Researcher: A glutamate on a strand of damage-inducible protein DinB, from Brevibacillus fluminis, marks the site this nanobody faces.

The target sequence is: MYDFHIWANLTMLNYLQELPAGMYEQELTSVFPTISSVMPHIYVTDRCWLEIMNGTNMSEALEHSNQIKEEIAKAGIADLKELFSQSAEKYREFFATHENMDAAIVVDNPYAGVRENSYAQIVLQVVNHATYHRGNITAMLRQLGHPSTMTEYALYWYTK

The starting binder is: QVKLEESGGGLVQAGGSLRLSCAASERLFDNYLVAWFRQAPGAEREFVAVISWKSGSTYYADSVKGRFTISRDNAKVTVYLQMNNLKREDTAVYFCAVSNGNILVRPGLRADYWGQGTQVTVSS

Modelled complex:
Amino acid sequence: MYDFHIWANLTMLNYLQELPAGMYEQELTSVFPTISSVMPHIYVTDRCWLEIMNGTNMSEALEHSNQIKEEIAKAGIADLKELFSQSAEKYREFFATHENMDAAIVVDNPYAGVRENSYAQIVLQVVNHATYHRGNITAMLRQLGHPSTMTEYALYWYTK
Amino acid sequence: QVKLEESGGGLVQAGGSLRLSCAASERLFDNYLVAWFRQAPGAEREFVAVISWKSGSTYYADSVKGRFTISRDNAKVTVYLQMNNLKREDTAVYFCAVSNGNILVRPGLRADYWGQGTQVTVSS
Repeated sequence: MYDFHIWANLTMLNYLQELPAGMYEQELTSVFPTISSVMPHIYVTDRCWLEIMNGTNMSEALEHSNQIKEEIAKAGIADLKELFSQSAEKYREFFATHENMDAAIVVDNPYAGVRENSYAQIVLQVVNHATYHRGNITAMLRQLGHPSTMTEYALYWYTK
Repeated sequence: QVKLEESGGGLVQAGGSLRLSCAASERLFDNYLVAWFRQAPGAEREFVAVISWKSGSTYYADSVKGRFTISRDNAKVTVYLQMNNLKREDTAVYFCAVSNGNILVRPGLRADYWGQGTQVTVSS
């Protein structure tokens, strides 16, 4: 699943890099105000979950996300590609040092309370969250009259 | 730096009750989690219950749900584990633990500070 996540995000970024001038930043009425705001949100959220898996309490990880989100929202696509690549390296380092992904942590969610989640559940959430928001981008592209691109898991099976 | 002292252990008949206490040597910060773990002879240490110091939100291992209650007294800087309807399989050394971050509960254990433990023995 995580290899799909890397492929899907990069595929979307490559597609967005080829959009007509001004479309990436164009304002529209949707869940996000612009297409350009979506991939930065995915990146910041990916980073937040990795901090949590490495032992940071959720409230603190969320605060760190808030501290960087405006800077990341200003990043161009080339910079975002590099940021996602660096994030993927850190996730792979986590996987290399944590052979049992059924291992579980107790996390204090400031909104939902204390609960237990496995690392596998958290990584699935990371993949699922990005898939959800790439769907938003697909709809936003069509609202602007531009063809969308497919980044679904089944397509990934045929790229190996 | 934070020292934890457990007390309240002892010998009790099956079906009986005990209340464990965990006193901290200094004030705990709002974002701390305080947990109870236990270790039976020849077994790995296992998670029992956890409480958020700030909110009082709790979470329990399935094996103790409905029988054990974790609580806190912020003024006394103390966490309690009320253990009711004790069973022979509850026999273990019970450890208090505190973490500023997450607590790893399966497999392996990670917390920032640990107490020395208090013995609970449940006779049949």

How do they meet?

Modeller: That glutamate, target Glu116, takes a hydrogen bond from binder Tyr59 and forms a salt bridge with binder Arg106. The binder's CDR3 loop pairs backbone to backbone with target Ala104 and Val106, while CDR1 and CDR2 meet target Asp108. Numbering is sequential along each chain, without an antibody scheme. All structures here are computed, as is every verdict on whether a swap helps, harms or preserves binding; nothing is measured.

Researcher: The first round applies p.Ser55Thr + p.Pro107Leu to the binder. What happens?

Modeller: It is predicted to be strongly deleterious, with no reliable docked arrangement. Binder Ser55 in CDR2 has no stable contact, whereas Pro107 in CDR3 rests against target Asn100 and Ala103. Leucine may be too bulky there, though the swaps are not separated.

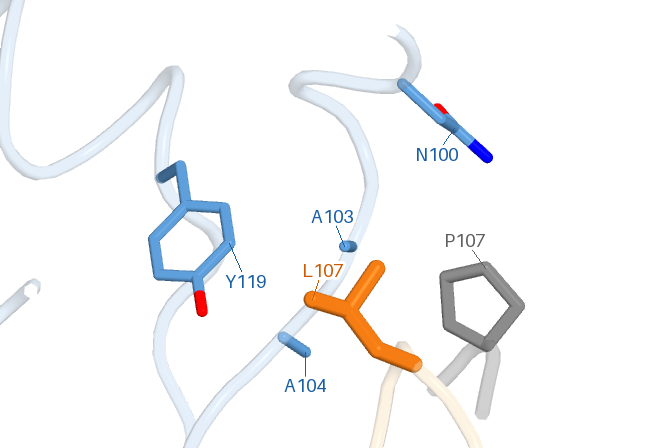
The p.Pro107Leu variant is overlaid on the earlier pose, with the old side chain gray, the new one orange, and target Asn100, Ala103, Ala104 and Tyr119 blue. Throughout, dashed lines are the polar contacts of just the one model drawn; only those that persist from model to model count as bonds in the text.

Researcher: What about p.Ser52Arg + p.Leu104Asn?

Modeller: Predicted binding is severely impaired, and the complex cannot be placed with confidence. Binder Ser52 in CDR2 originally hydrogen-bonds to target Asp108, and Leu104 in CDR3 lies against target Ile105. Arginine may be too long despite its complementary charge, while asparagine gives up a hydrophobic surface.

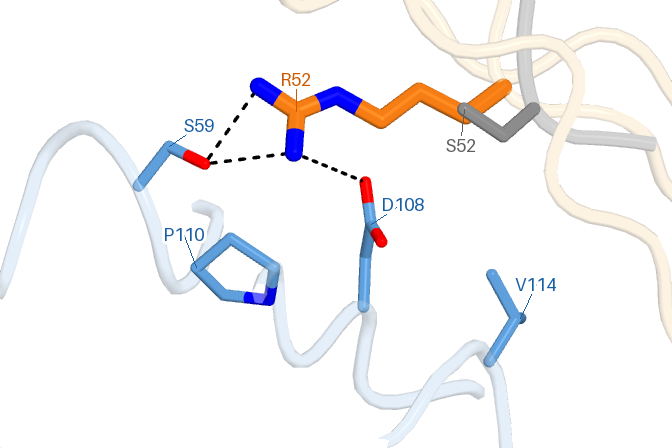
The p.Ser52Arg swap is shown with target Ser59, Asp108, Pro110 and Val114.

Researcher: And p.Ser52Asp + p.Ile103Arg?

Modeller: This pair is also predicted to be highly deleterious. No trustworthy pose emerges, but aspartate would plausibly repel target Asp108, the serine's partner. Binder Ile103 pairs its backbone with target Val106, and arginine would bring a charge beside that nonpolar residue.

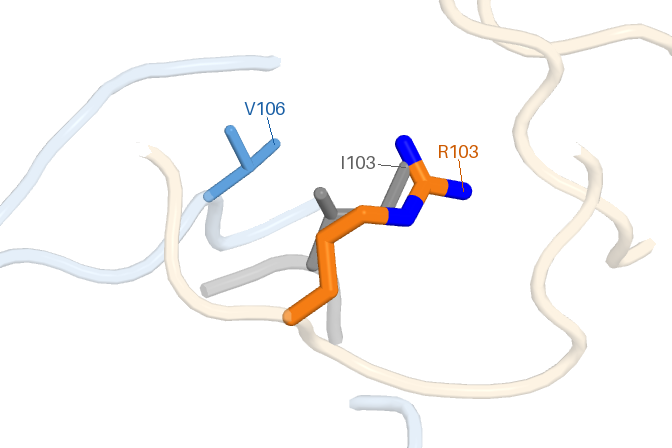
The p.Ile103Arg swap appears beside target Val106.

Researcher: Still from the starting design, how does p.Leu33Thr + p.Gly101Arg fare?

Modeller: It is predicted to improve binding greatly and becomes the running best. In CDR1, Thr33 touches target Asp108 as leucine does, and a small polar residue may suit that acid better. In CDR3, Gly101 only grazes the target, whereas Arg101 hydrogen-bonds to the backbone of target Asn54 and leans on Gly55. Binder Val50 and Ile103 also gain packing with target Val114 and Val106 respectively, while binder Val105 loses its contact with Val106. Neither swap can take sole credit.

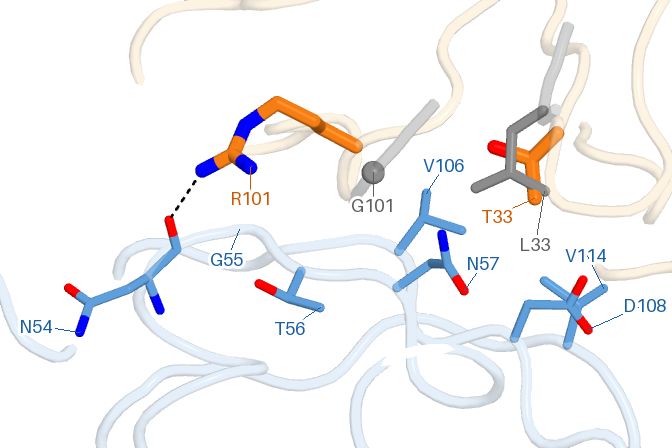
The swaps p.Leu33Thr + p.Gly101Arg are drawn with target Asn54, Gly55, Asn57 and Asp108.

Researcher: On that new background, what does p.Thr33Arg + p.Leu104Tyr do?

Modeller: It sharply impairs predicted binding and leaves the docking uncertain. Binder Thr33 sits against target Asp108, and Leu104 now just brushes target Ile105, Tyr119 and their neighbours. Both replacements are larger, so crowding is a possible cause.

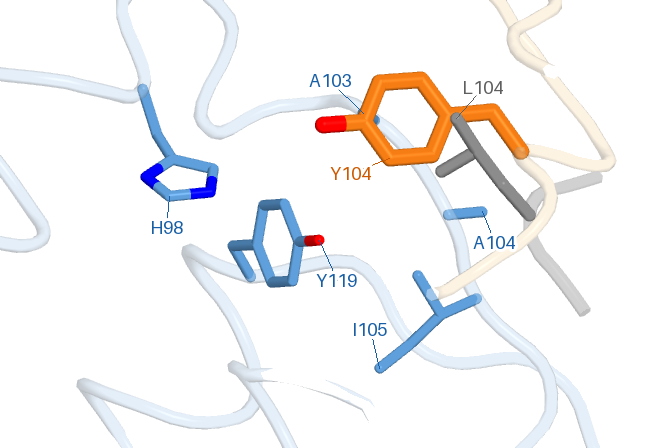
The p.Leu104Tyr swap is shown among target His98, Ala103, Ala104, Ile105 and Tyr119.

Researcher: How about p.Ile103Val + p.Pro107Val?

Modeller: The prediction is strongly deleterious. Binder Val103 keeps the backbone bond and packing with target Val106, and Val107 still meets target Asn100 and Ala103. Binder Val50 loses target Val114, while binder Val105 regains target Val106. These modest shifts do not explain so large a loss.

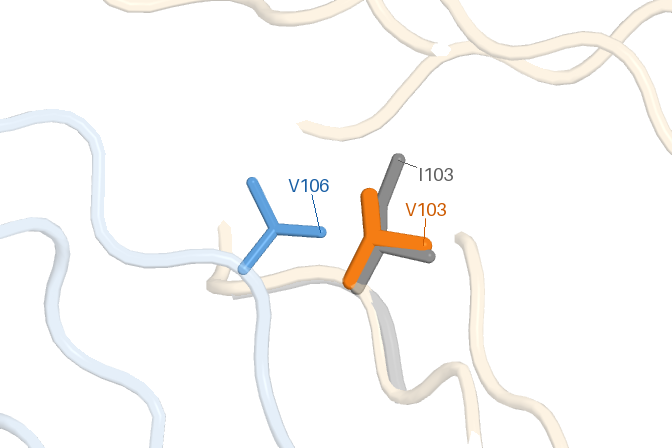
The p.Ile103Val swap is drawn next to target Val106.

Researcher: What comes of p.Thr33Val + p.Arg101Pro?

Modeller: Binding is predicted to be badly impaired, with no dependable model of the complex. Valine removes the binder's hydroxyl near target Asp108. Proline cannot reproduce arginine's hydrogen bond to the backbone of target Asn54, and its ring may distort CDR3.

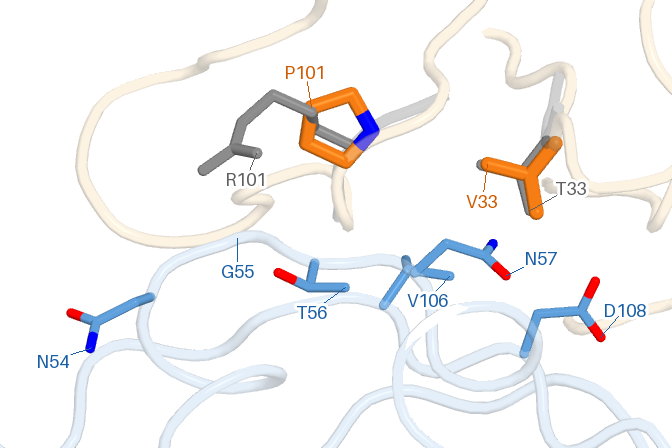
The swaps p.Thr33Val + p.Arg101Pro appear with target Asn54, Gly55, Val106 and Asp108.

Researcher: And p.Asn100Arg + p.Val105Ile, both in CDR3?

Modeller: That round is predicted to be beneficial, and both swaps join the running best. Binder position 100 keeps its backbone hydrogen bond to target Asn57. Binder Ile105, like valine, pairs with the backbone of target Ala104 and contacts Ala104 and Glu116, while binder Arg101 loses its packing against target Gly55. The contacts offer no clear cause, though added positive charge near an acidic surface or a fuller side chain could help.

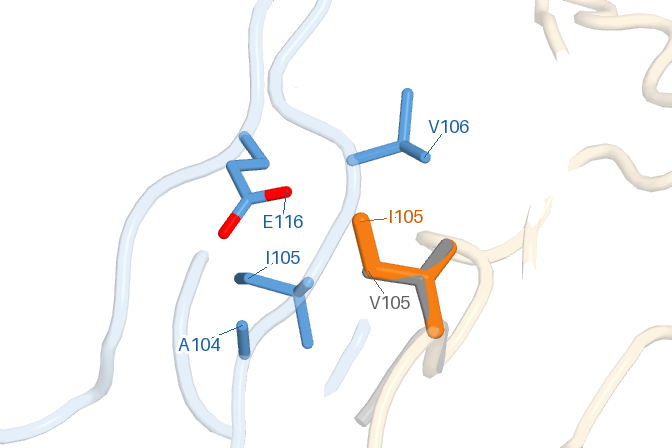
The p.Val105Ile swap is shown against target Ala104, Ile105, Val106 and Glu116.

Researcher: What is the effect of p.Asn31Leu + p.Tyr59Ser?

Modeller: A large impairment of binding is predicted. Binder Asn31 in CDR1 touches target Asn57 and hydrogen-bonds to Glu60, but leucine holds no lasting contact. Binder Tyr59 in CDR2 spans target Val114, Arg115 and Glu116, whereas serine reaches only Val114. Binder Arg100 also loses its backbone bond to Asn57, so the damage probably extends across both patches.

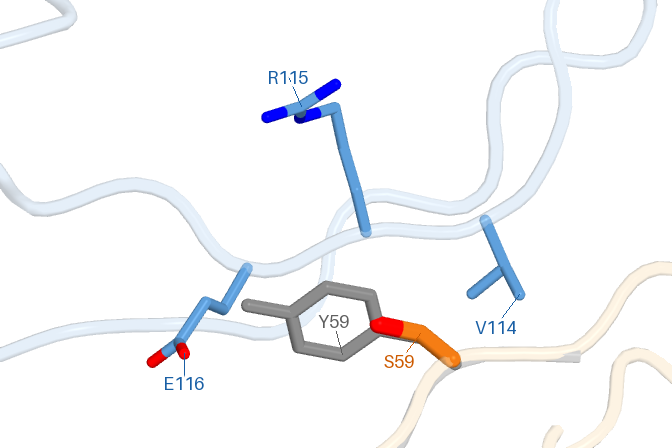
The p.Tyr59Ser swap appears with target Val114, Arg115 and Glu116.

Researcher: What about p.Pro107Gly alone?

Modeller: It is predicted to improve binding and is carried forward. In this background binder Pro107 only skims target Asn100, and glycine skims Asn100 and Ala103. The gain belongs to this swap, but the contacts hardly change. Glycine's flexibility may let the neighbouring CDR3 residues settle against the target strand.

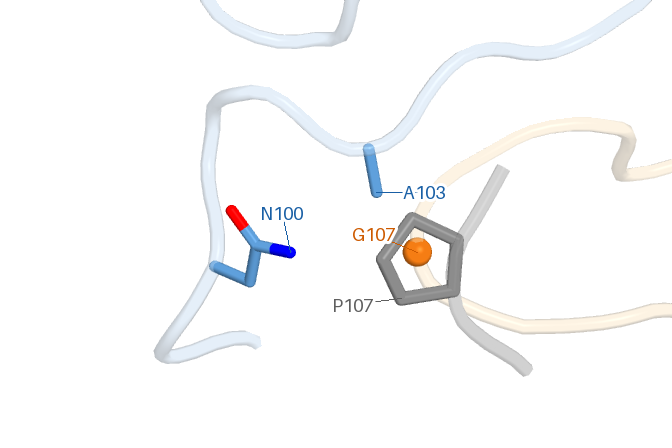
The p.Pro107Gly swap is drawn near target Asn100 and Ala103.

Researcher: How does p.Arg100Gln + p.Arg110Leu compare?

Modeller: It is predicted to be neutral, so the running best stands. Binder Arg100 by now has a salt bridge to target Glu60; glutamine loses it but keeps the backbone bond to Asn57. Binder Arg110 in CDR3 lightly touches target Gly55, Ile105 and Tyr119, and leucine makes no steady contact. Neither arginine appears essential.

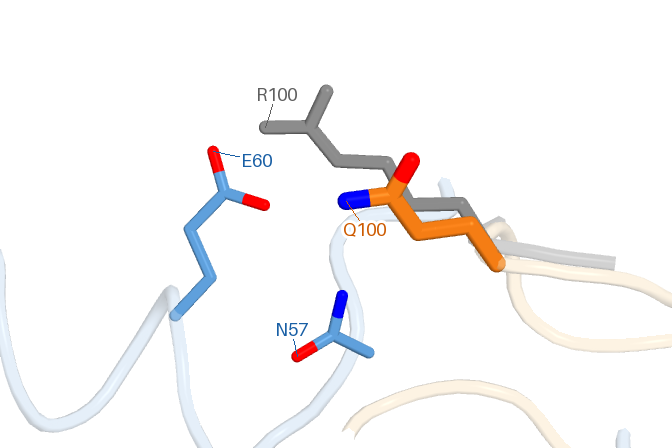
The p.Arg100Gln swap is shown with target Asn57 and Glu60.

Researcher: And p.Thr33Val + p.Ile105Phe?

Modeller: Predicted binding is about unchanged, and neither swap is kept. Binder Val33 still meets target Asp108, which suggests proline is the main problem in the earlier round containing p.Thr33Val. Binder Phe105 retains target Ala104 and Glu116 but loses Val106. Binder Leu104 gains target Tyr119, while binder Arg106 loses its contacts with target Asp102 and Ala104, so gains and losses may offset each other.

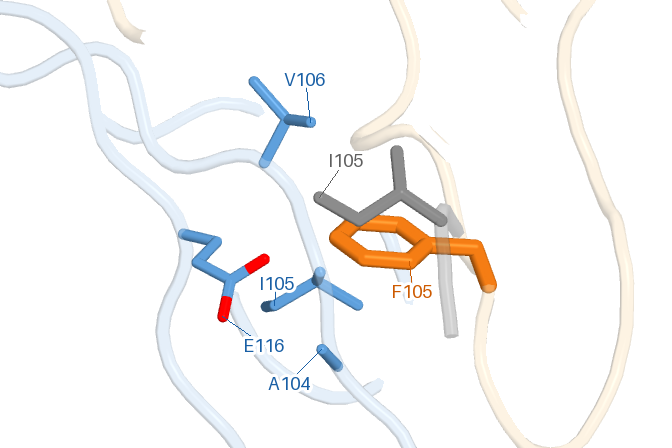
The p.Ile105Phe swap appears beside target Ala104, Ile105, Val106 and Glu116.

Researcher: What follows from p.Val50Leu + p.Gly107Thr?

Modeller: The pair is predicted to be severely deleterious, yielding no convincing pose. Binder Val50 in CDR2 nestles against target Val106 and Val114, where leucine may not fit. Threonine would add bulk near target Asn100 and Ala103 and remove glycine's freedom.

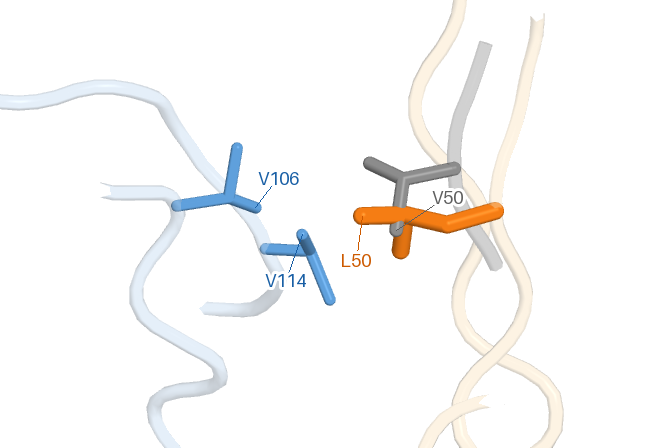
The p.Val50Leu swap is drawn with target Val106 and Val114.

Researcher: What does p.Arg106Lys do by itself?

Modeller: The prediction is neutral, and arginine stays. Lysine in this CDR3 position preserves the salt bridge to target Glu116 and the backbone pairing and packing with Ala104. It adds packing against Glu116 but loses the hydrogen bond to the backbone of target Asp102, and binder Ile105 stops packing against Ala104. Either positive side chain seems adequate.

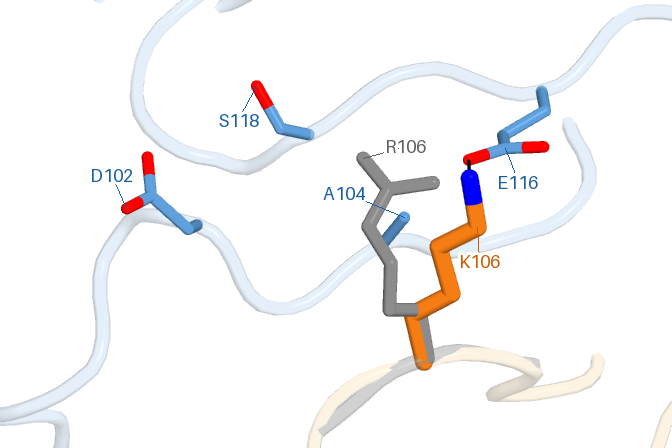
The p.Arg106Lys swap is shown among target Asp102, Ala104, Glu116 and Ser118.

Researcher: How about p.Tyr59Lys + p.Arg100Tyr?

Modeller: It is predicted to impair binding heavily, and the binder's placement becomes unreliable. Binder Tyr59 covers target Val114 through Glu116 and hydrogen-bonds to that glutamate; lysine offers a charge but no broad ring. Tyrosine at binder position 100 cannot form the salt bridge to target Glu60. Since glutamine appears tolerated there, the lost ring at 59 or the new one at 100 is a likelier cause.

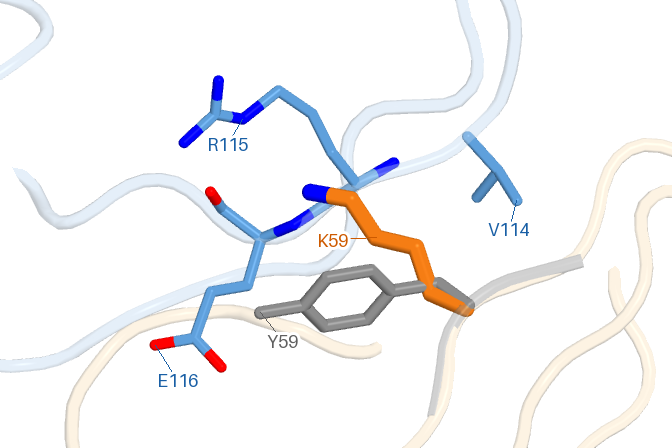
The p.Tyr59Lys variant is overlaid on the earlier pose with target Val114, Arg115 and Glu116.

Researcher: And p.Leu104Glu + p.Arg110Ile?

Modeller: This round is predicted to be deleterious. Binder Glu104 keeps leucine's contact with target Ile105 and adds a hydrogen bond to Tyr119, while Ile110 loses arginine's faint contacts. Binder Ser57 gains packing with target Val114, and binder Arg101 re-engages target Asn54 and Gly55. Those additions do not explain the decline, which may reflect the cost of placing a charge against a hydrophobic residue.

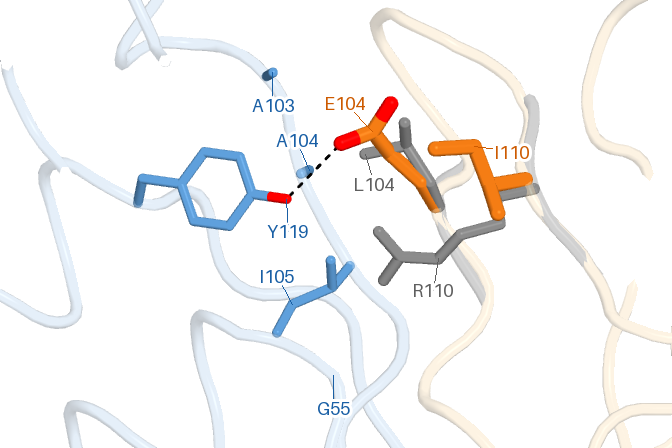
The swaps p.Leu104Glu + p.Arg110Ile appear with target Gly55, Ile105 and Tyr119.

Researcher: What happens with p.Arg101Gly + p.Ile105Val?

Modeller: Restoring these starting residues is predicted to be strongly deleterious. Binder Arg101 only grazes target Gly55 in the running best, and glycine grazes Gly55 and Asn57. Binder Val105 keeps isoleucine's contacts, and binder Leu104 gains packing with target Ala104. At least one of the replaced side chains seems to matter, but the contacts do not show why.

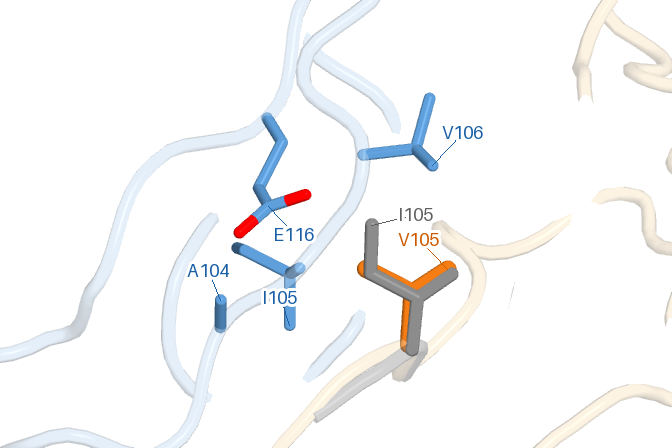
The p.Ile105Val swap is drawn against target Ala104, Ile105, Val106 and Glu116.

Researcher: Which design is best overall?

Modeller: The one carrying p.Leu33Thr + p.Asn100Arg + p.Gly101Arg + p.Val105Ile + p.Pro107Gly. It is predicted to bind far better than the start, with a confidently modelled interface.

Its sequence is: QVKLEESGGGLVQAGGSLRLSCAASERLFDNYTVAWFRQAPGAEREFVAVISWKSGSTYYADSVKGRFTISRDNAKVTVYLQMNNLKREDTAVYFCAVSRRNILIRGGLRADYWGQGTQVTVSS

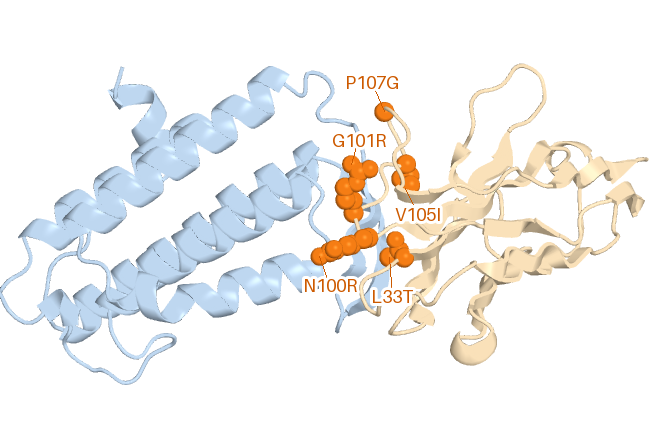
The whole final complex shows the target in pale blue, the binder in pale orange, and side chains that differ from the start as orange spheres.

Researcher: So what does this target want from a binder?

Modeller: The predictions favor a CDR3 that pairs its backbone with target Ala104 and Val106, with hydrophobic side chains at binder positions 103 to 105 and arginine or lysine at 106 facing target Glu116. Binder Asn102, never varied, hydrogen-bonds to the target backbone at Ile52, Gly55 and Thr56. Glycine is favored at binder 107, as is keeping Arg101 together with Ile105, while position 100 accepts arginine or glutamine.

Outside CDR3, they favor binder Tyr59's ring across target Val114 to Glu116, compact Val50 against the target's valines, polar Asn31 near target Asn57, and small residues at 33 and 52 beside target Asp108. They disfavor extra bulk at binder 33, 50 and 107, charge at 52, 103 and 104, proline at 101, and loss of the ring at 59. Those warnings come from paired swaps, so each is less certain than the predicted benefit of glycine at 107.